# Side-chain swaps in a minibinder against a bacterial acyl-CoA thioester hydrolase

Target, a bacterial acyl-CoA thioester hydrolase: MFSEQFNVRFYETDALAHVSNTVVAGWFESGREPIFKLFSPNLDLRNWPLILASYKIDFHLQIFYGKPVEVRTYVSRIGNSSFETYQEIWQQNQKVASGNTTLVRFDFSSNKAVPIEAEIKSQLQEHFYPQQESAK

Starting minibinder: ELTEEERRFFLRNMLRMFRLFRRLRRRMLPPWKKYAGPGGSVTATMRAVRKKDGSYSIEITFSAN

Backbone model:
């Protein structure tokens, strides 16, 4: 499991003081950075090795300004050329959001999905979260 | 029947979902077009669902054929 903590900033609320869905998406993306580093240790955007195939966010509870949030990131499925992350956002000991993201190992020189490197598969497995819904 | 407050809450959540879809589509469409290749097509879809407990979800998918 990877964990990252953020403070909710005033800039991150919309005009009605509610945290925007794009902010939640940004927190989830930031929480995936340790996984991104497995594929691209220097985070080289010119040779980025992943494309997003599916993105699901469940919004459970309202997220409040002025209180920190914790993003927890797990790997929920590992395929040949794709994998799925499972992520949670916690505030004040409550799960306020969760999400699943499917990412594809992509080679831009050939414009094709390619197998995930064996060493990276082993590292992804270290953060595996056995969700009963994901195991179906 | 929805109250005025419930209608405003629903509309704000729909706007938030649309902003999320727009942002993700903008970022992901270029690499998906490369994956689809010349003569291929890319489909980007959004599904938004309000659940019985008042929570809601958004699901965004990309595909090529």
């Amino acid at each position: 499991m990877f964990s990252e903590q953020f403070n909710v900033r005033f800039y991150e609320t919309d005009a009605l003081a509610h945290v925007s869905n794009t902010v939640v998406a940004g927190w989830f993306e930031s929480g995936r950075e340790p996984i991104f580093k497995l594929f691209s240790p220097n985070l080289d955007l010119r040779n980025w090795p992943l494309i997003l195939a599916s993105y699901k966010i469940d919004f459970h509870l309202q997220i409040f300004y002025g209180k920190p949030v914790e993003v927890r990131t797990y790997v929920s499925r590992i395929g040949n050329s794709s994998f799925e992350t499972y992520q949670e956002i916690w505030q004040q000991n409550q799960k306020v959001a969760s999400g699943n993201t499917t990412l594809v190992r992509f080679d831009f020189s050939s414009n094709k999905a390619v197998p995930i490197e064996a060493e990276i598969k082993s590292q992804l497995q270290e953060h595996f979260y056995p969700q009963q819904e994901s195991a179906k | 029947e929805l109250t005025e407050e419930e209608r405003r809450f629903f509309l704000r959540n729909m706007l938030r979902m649309f902003r999320l879809f727009r942002r993700l589509r903008r970022r992901m469409l270029p690499p998906w077009k490369k994956y689809a290749g010349p003569g291929g097509s890319v489909t980007a879809t959004m599904r938004a669902v309000r659940k019985k407990d008042g929570s809601y979800s958004i699901e965004i998918t990309f595909s090529a054929n």

All structures and changes in binding below were computed, not measured.

## Trial 1: p.Lys34Thr

With p.Lys34Thr, the design ranked far lower than the starting template. Lys34, in the binder's helix, had rested against target Phe108. The variant could not be placed reliably, perhaps because short, branched threonine lacks lysine's reach.

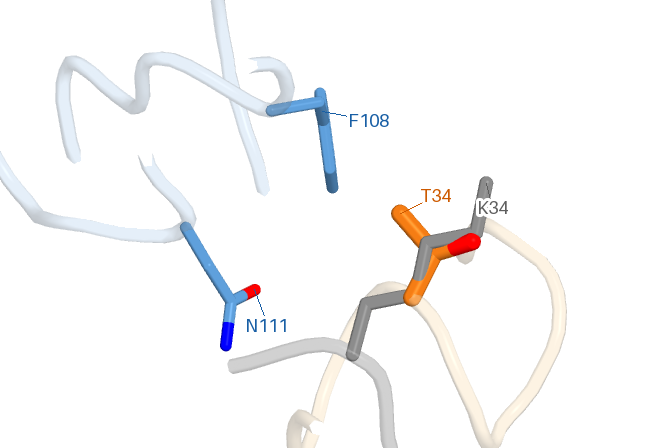
Swap p.Lys34Thr near target Phe108 and Asn111, with the old side chain gray, the new one orange and target residues blue. The close-ups each come from a single predicted structure, whose polar contacts are dashed; only those that persist from model to model count as bonds in the text.

## Trial 2: p.Ser57Asn

The swap p.Ser57Asn sharply decreased predicted affinity. Ser57, on the binder's second strand, had touched target Asp58. The larger amide may have fitted poorly, but no dependable complex emerged to show why.

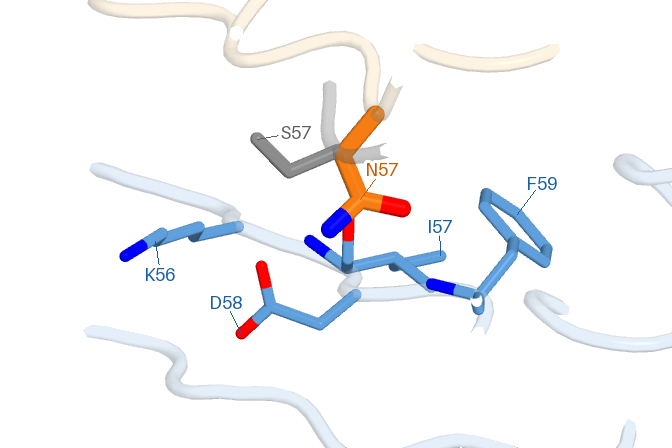
Swap p.Ser57Asn, overlaid on the template's pose, beside target Lys56 through Phe59.

## Trial 3: p.Arg12Tyr + p.Trp32Leu + p.Phe62Trp

This trio ranked far lower, with no clear binding mode. Binder Arg12 had been peripheral, but Trp32 had covered target Ile51, Leu52 and Ala53 and hydrogen-bonded to the Leu52 backbone, which a leucine side chain cannot do. Binder Phe62 had also met Leu52, so either aromatic swap could have hurt.

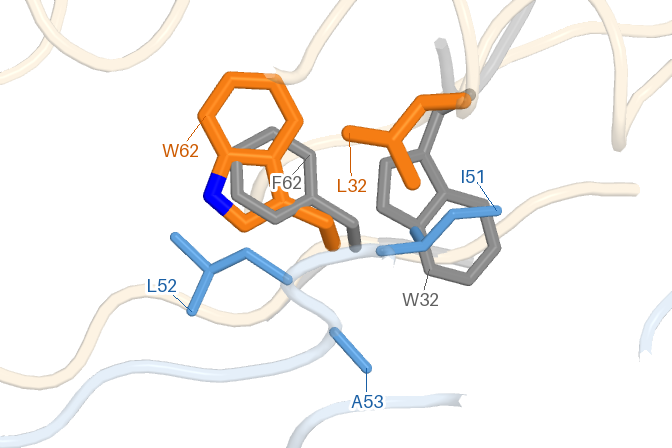
Swaps p.Trp32Leu + p.Phe62Trp beside target Ile51, Leu52 and Ala53.

## Trial 4: p.Leu20Ile + p.Pro31Tyr + p.Tyr56Ile

Predicted affinity decreased, and the binder's placement became uncertain. Its Leu20 had only grazed the target, while Pro31 had touched target Ile51 and Phe108. Binder Tyr56 had lain against target Phe59 and hydrogen-bonded to Asn21, making the lost ring and hydroxyl one plausible cause.

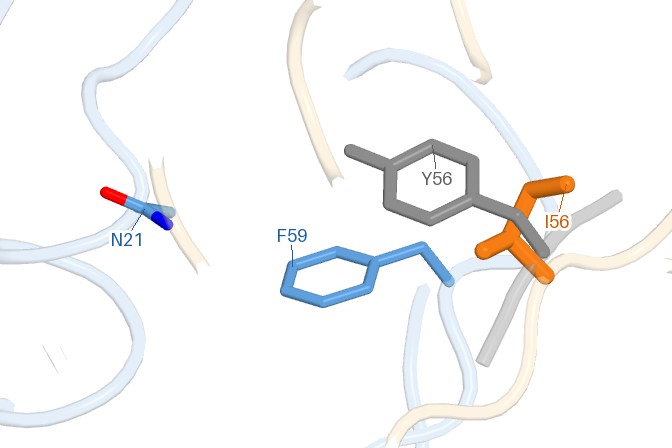
Swap p.Tyr56Ile with target Asn21 and Phe59.

## Trial 5: p.Lys34Asn

Asparagine at binder position 34 ranked far lower. Like threonine, it left no trustworthy complex, again suggesting that reaching target Phe108 takes a long side chain.

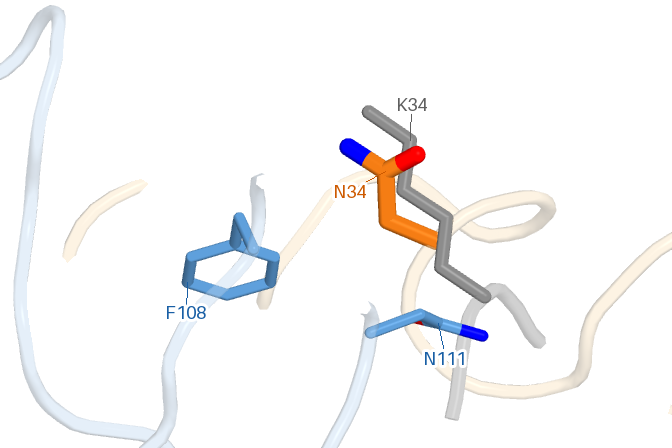
Swap p.Lys34Asn near target Phe108 and Asn111.

## Trial 6: p.Tyr35Leu

The p.Tyr35Leu design ranked higher and became the template. Leucine kept tyrosine's contacts with target Phe106 and Lys112 but gave up Ala113. The smaller hydrophobe may have let the helix settle differently: binder Asn13, Met28 and Pro31 gained contacts with target Asn21, Ile51 and Phe106, respectively, although binder Arg16 lost its salt bridge to target Asp14.

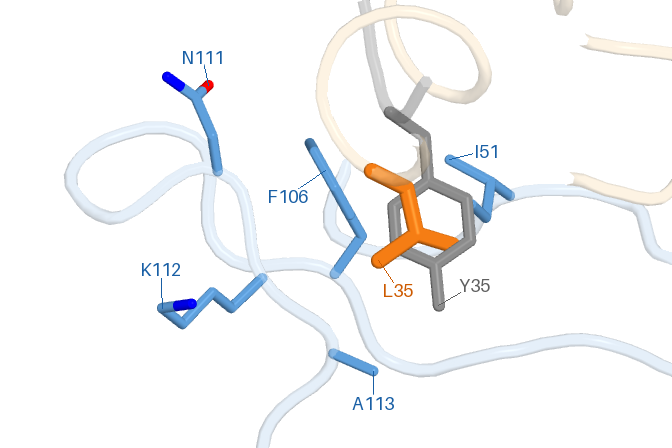
Swap p.Tyr35Leu among target Phe106, Lys112 and Ala113.

## Trial 7: p.Met28Glu + p.Ile58Val + p.Thr61Ser

Together these swaps greatly decreased predicted affinity, leaving the complex unresolved. Binder Met28 had lain against target Ile51 and Leu52, Ile58 had paired with target Ile57, and Thr61 had brushed target Ala53 and Ser54. Placing a charge beside hydrophobic residues can be costly, but no swap was tested alone.

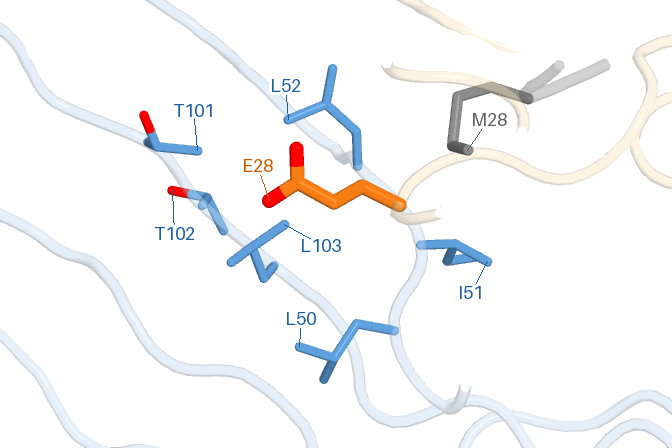
Swap p.Met28Glu, overlaid on the template's pose, near target Leu50, Ile51 and Leu52.

## Trial 8: p.Lys34Arg

On its own, p.Lys34Arg ranked lower. In this template, binder Lys34 touched target Asn111. Arginine also reached Phe108 and hydrogen-bonded to both, while binder Pro31 lost target Phe106. Extra hydrogen bonds did not guarantee a better prediction.

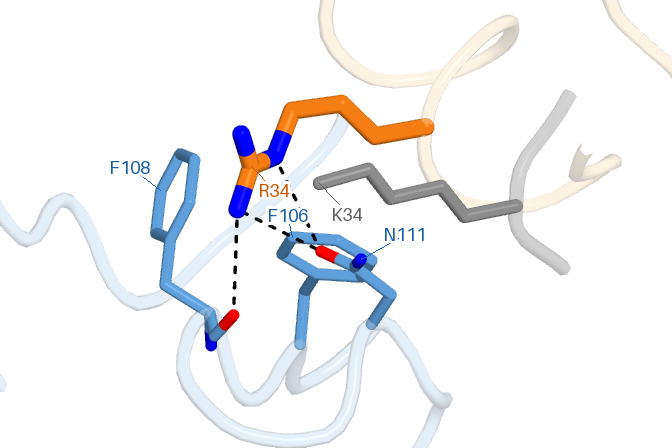
Swap p.Lys34Arg with target Phe106, Phe108 and Asn111.

## Trial 9: p.Asn13Gln + p.Met28Gln + p.Lys34Arg

This combination ranked far lower. Binder Asn13 had hydrogen-bonded to the backbone of target Asn21, and Met28 had supplied hydrophobic contact with target Ile51 and Leu52. Without a credible model of the variant, the cause remained open.

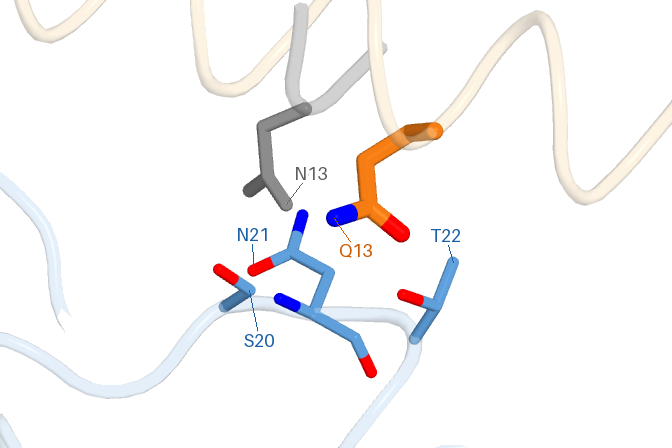
Swap p.Asn13Gln, overlaid on the template's pose, beside target Ser20, Asn21 and Thr22.

## Trial 10: p.Glu6Trp + p.Trp32Pro + p.Phe62Ile

Predicted affinity decreased steeply, and no convincing arrangement was found. Binder Glu6 had no lasting target contact, but the other swaps removed both rings from around target Leu52. Proline, which lacks a backbone NH, may also have disrupted the helix.

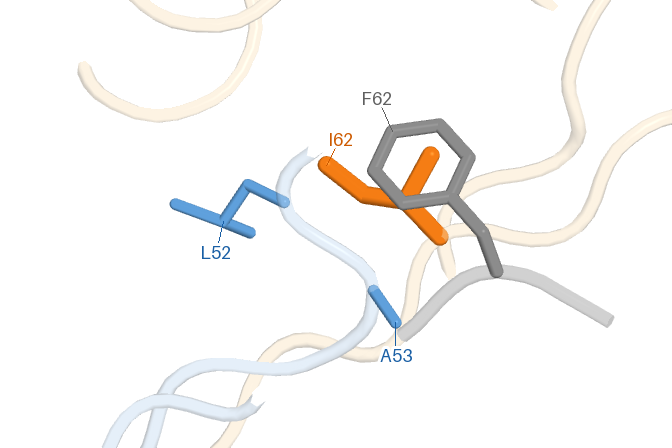
Swap p.Phe62Ile beside target Leu52 and Ala53.

## Trial 11: p.Met28Gln + p.Pro31Phe + p.Lys34Arg

The result ranked about level with the template, which stayed. Binder Gln28 traded contact with target Ile51 for a hydrogen bond to the Leu52 backbone. Phe31 kept target Ile51 and Phe108 but lost Phe106, and Arg34 hydrogen-bonded to target Phe108 and Asn111. Gains and losses may have cancelled.

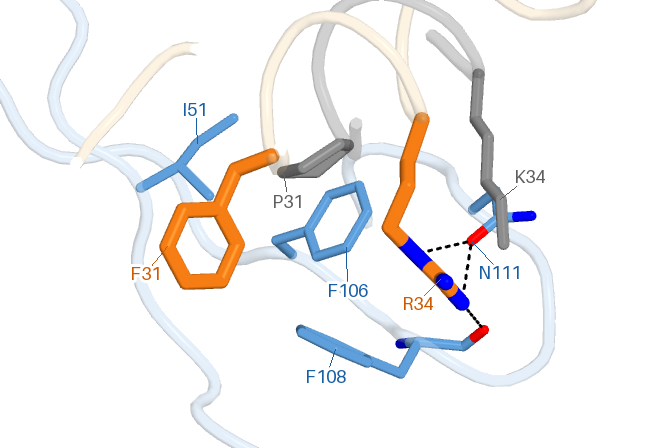
Swaps p.Pro31Phe + p.Lys34Arg among target Ile51, Phe106, Phe108 and Asn111.

## Trial 12: p.Arg16Val + p.Pro31Ala + p.Ser57Thr

These swaps decreased predicted affinity. Binder Val16 settled against target Thr22, and Thr57 touched target Lys56 and hydrogen-bonded to Asp58. Ala31, however, lost proline's contact with target Ile51, which may have outweighed those additions.

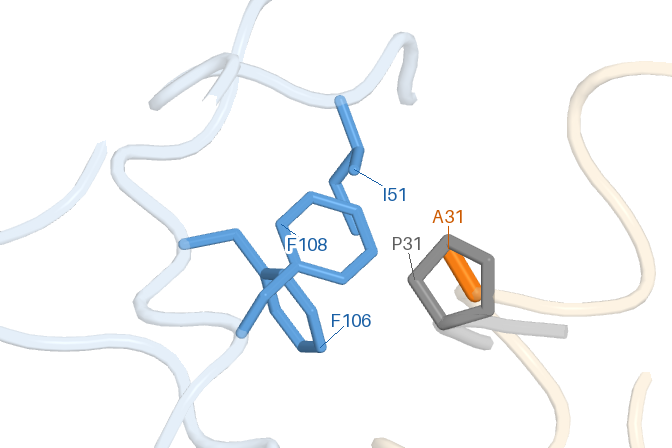
Swap p.Pro31Ala with target Ile51, Phe106 and Phe108.

## Trial 13: p.Asn13Gln + p.Arg16Lys + p.Lys34Arg

This set ranked higher, and all three swaps entered the template. Binder Lys16 restored the salt bridge to target Asp14, Gln13 made a backbone hydrogen bond with target Asn21, and Arg34 spread across target Phe106, Phe108 and Asn111. Binder Ser55 also met target His60. Since Arg34 alone had ranked lower, its value apparently depended on the accompanying swaps.

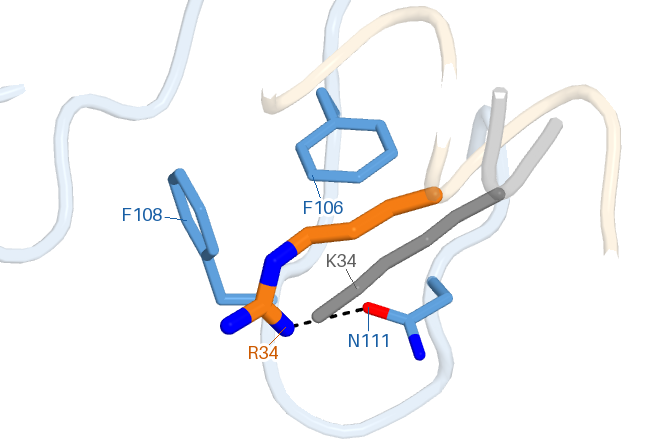
Swap p.Lys34Arg beside target Phe106, Phe108 and Asn111.

## Trial 14: p.Arg19Lys + p.Pro31Lys + p.Arg47Lys

The triple-lysine variant ranked lower. Binder positions 19 and 47 had no persistent target contact before or after. Lys31 kept target Ile51 and exchanged Phe106 for Phe108. Binder Gln13 lost its bond to target Asn21 and Met28 lost target Ile51, possibly reflecting a shifted helix.

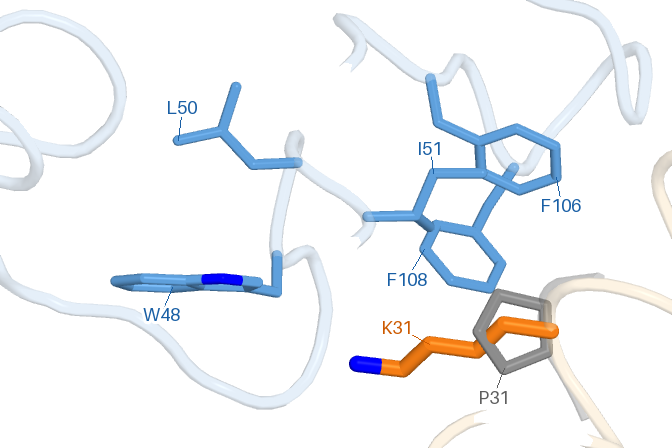
Swap p.Pro31Lys near target Ile51, Phe106 and Phe108.

## Trial 15: p.Met28Glu + p.Pro31Lys + p.Ile58Val

Predicted affinity increased, making this the new template. Binder Glu28 and Lys31 hydrogen-bonded to the backbones of target Leu52 and Leu50, respectively, while still touching hydrophobic side chains. Val58 preserved pairing with target Ile57, and binder Met17 gained target Phe59.

Each swap had appeared in a lower-ranking design. Long polar residues may suit this strand edge together, their tips meeting its backbone, and opposite charges a helical turn apart may stabilize each other.

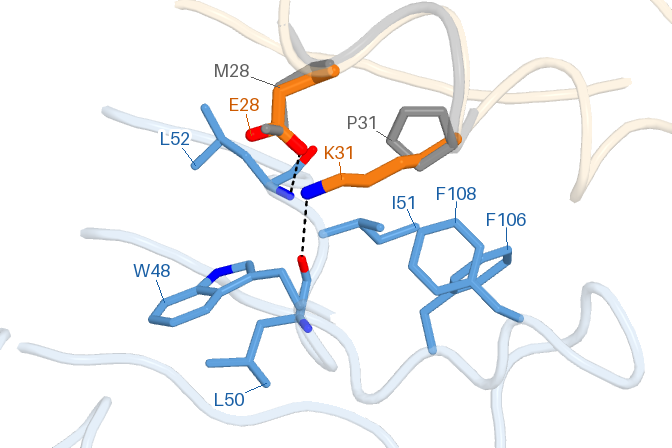
Swaps p.Met28Glu + p.Pro31Lys along target Leu50, Ile51 and Leu52.

## Trial 16: p.Met17Thr

With p.Met17Thr, the design ranked lower. Binder Met17 had stretched from the helix to target Asn21 and Phe59. Threonine hydrogen-bonded to Asn21 but no longer reached Phe59, suggesting that the hydrophobic contact mattered more.

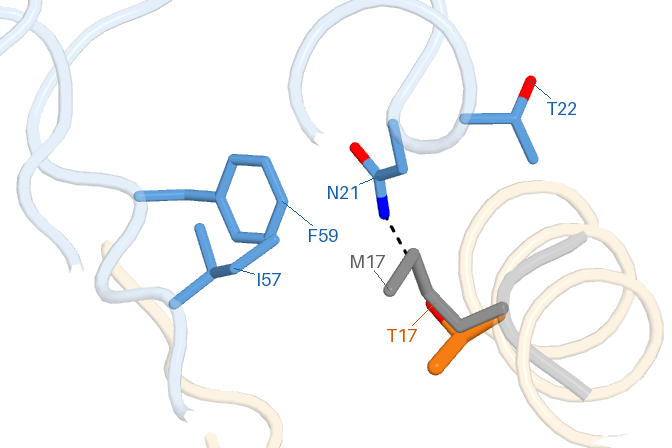
Swap p.Met17Thr near target Asn21, Thr22 and Phe59.

## Trial 17: p.Leu24Asp

The helix swap p.Leu24Asp increased predicted affinity and was carried forward. Leucine had touched target Leu52 and Tyr55; aspartate gave up Leu52 but hydrogen-bonded to Tyr55, whose hydroxyl is a natural partner for a carboxylate. Binder Arg23 gained a salt bridge to target Glu29, and Met17 and Leu20 met target Thr22, which may also have helped.

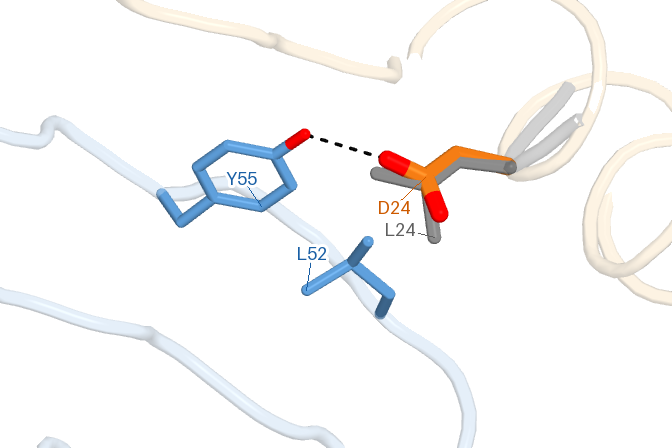
Swap p.Leu24Asp with target Leu52 and Tyr55.

## Trial 18: p.Lys33Glu + p.Lys51Glu + p.Thr61Ser

This variant ranked far lower and had no well-defined position on the target. Neither binder lysine had made a stable contact, whereas Thr61 had leaned on target Ser54. Serine favors strands less than threonine does, but the charge reversals could also have been responsible.

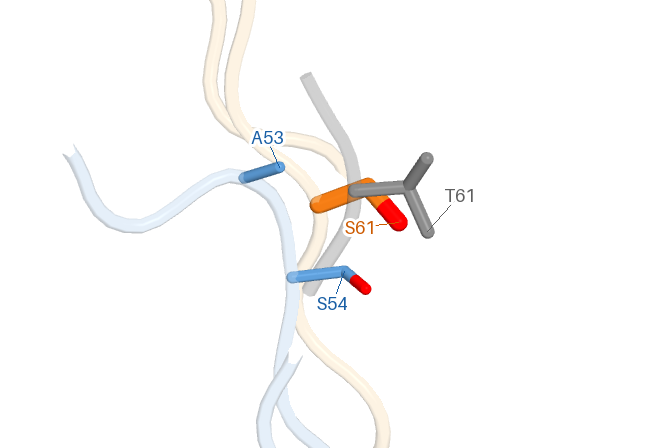
Swap p.Thr61Ser beside target Ala53 and Ser54.

## Trial 19: p.Phe9Leu + p.Asp24Ala + p.Arg34Asn

A large decrease in predicted affinity followed. Binder Phe9 had only skimmed the target. Ala24 still touched target Tyr55 but lost the hydrogen bond, while Asn34 lost target Phe106 and Phe108 and scarcely reached Asn111. Either loss could have contributed.

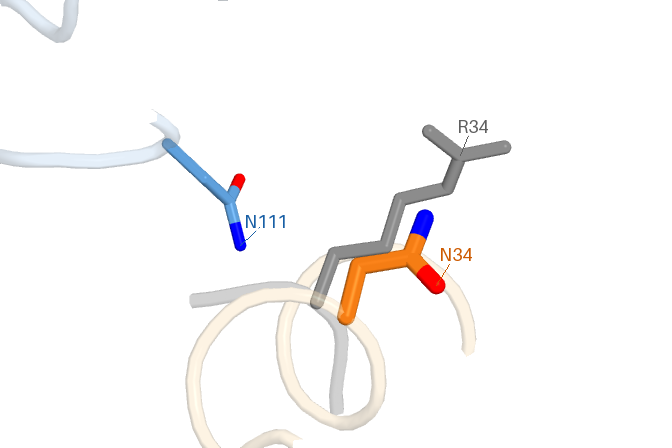
Swap p.Arg34Asn near target Asn111, with the old binder overlaid on the new pose.

## The final design and what this target wants

The best design came from trial 17 and ranked far higher than the start. It carried p.Asn13Gln + p.Arg16Lys + p.Leu24Asp + p.Met28Glu + p.Pro31Lys + p.Lys34Arg + p.Tyr35Leu + p.Ile58Val.

Final sequence: ELTEEERRFFLRQMLKMFRLFRRDRRRELPKWKRLAGPGGSVTATMRAVRKKDGSYSVEITFSAN

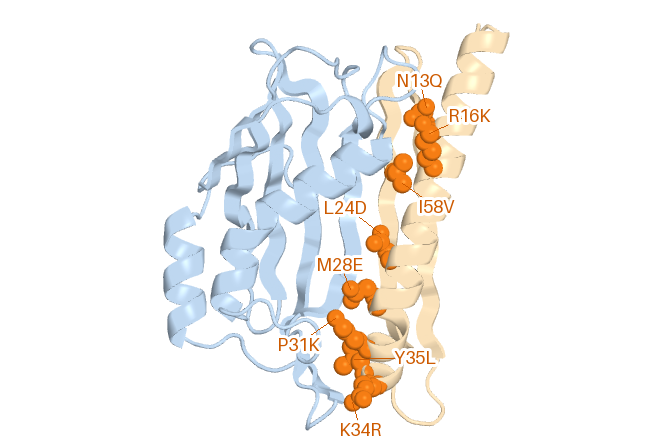
The final complex, with the target pale blue, the binder pale orange and side chains changed from the start as orange spheres.

The predictions favored a binder strand whose positions 56, 58, 60 and 62 paired with the backbone of target Phe59, Ile57, Tyr55 and Ala53. Binder aromatics Trp32, Tyr56 and Phe62 appeared worth keeping, although they were only replaced alongside other swaps.

Along the binder's helix, single swaps supported methionine at 17 for reach to target Phe59, aspartate at 24 to bond with target Tyr55, and leucine at 35 against target Phe106 and Lys112. Binder Arg23 and Arg27 complemented target Glu29. Long, charged side chains at 28, 31 and 34 were favored only in particular combinations.

The predictions disfavored threonine or asparagine at binder position 34, threonine at 17, asparagine at 57, and both combinations containing serine at 61.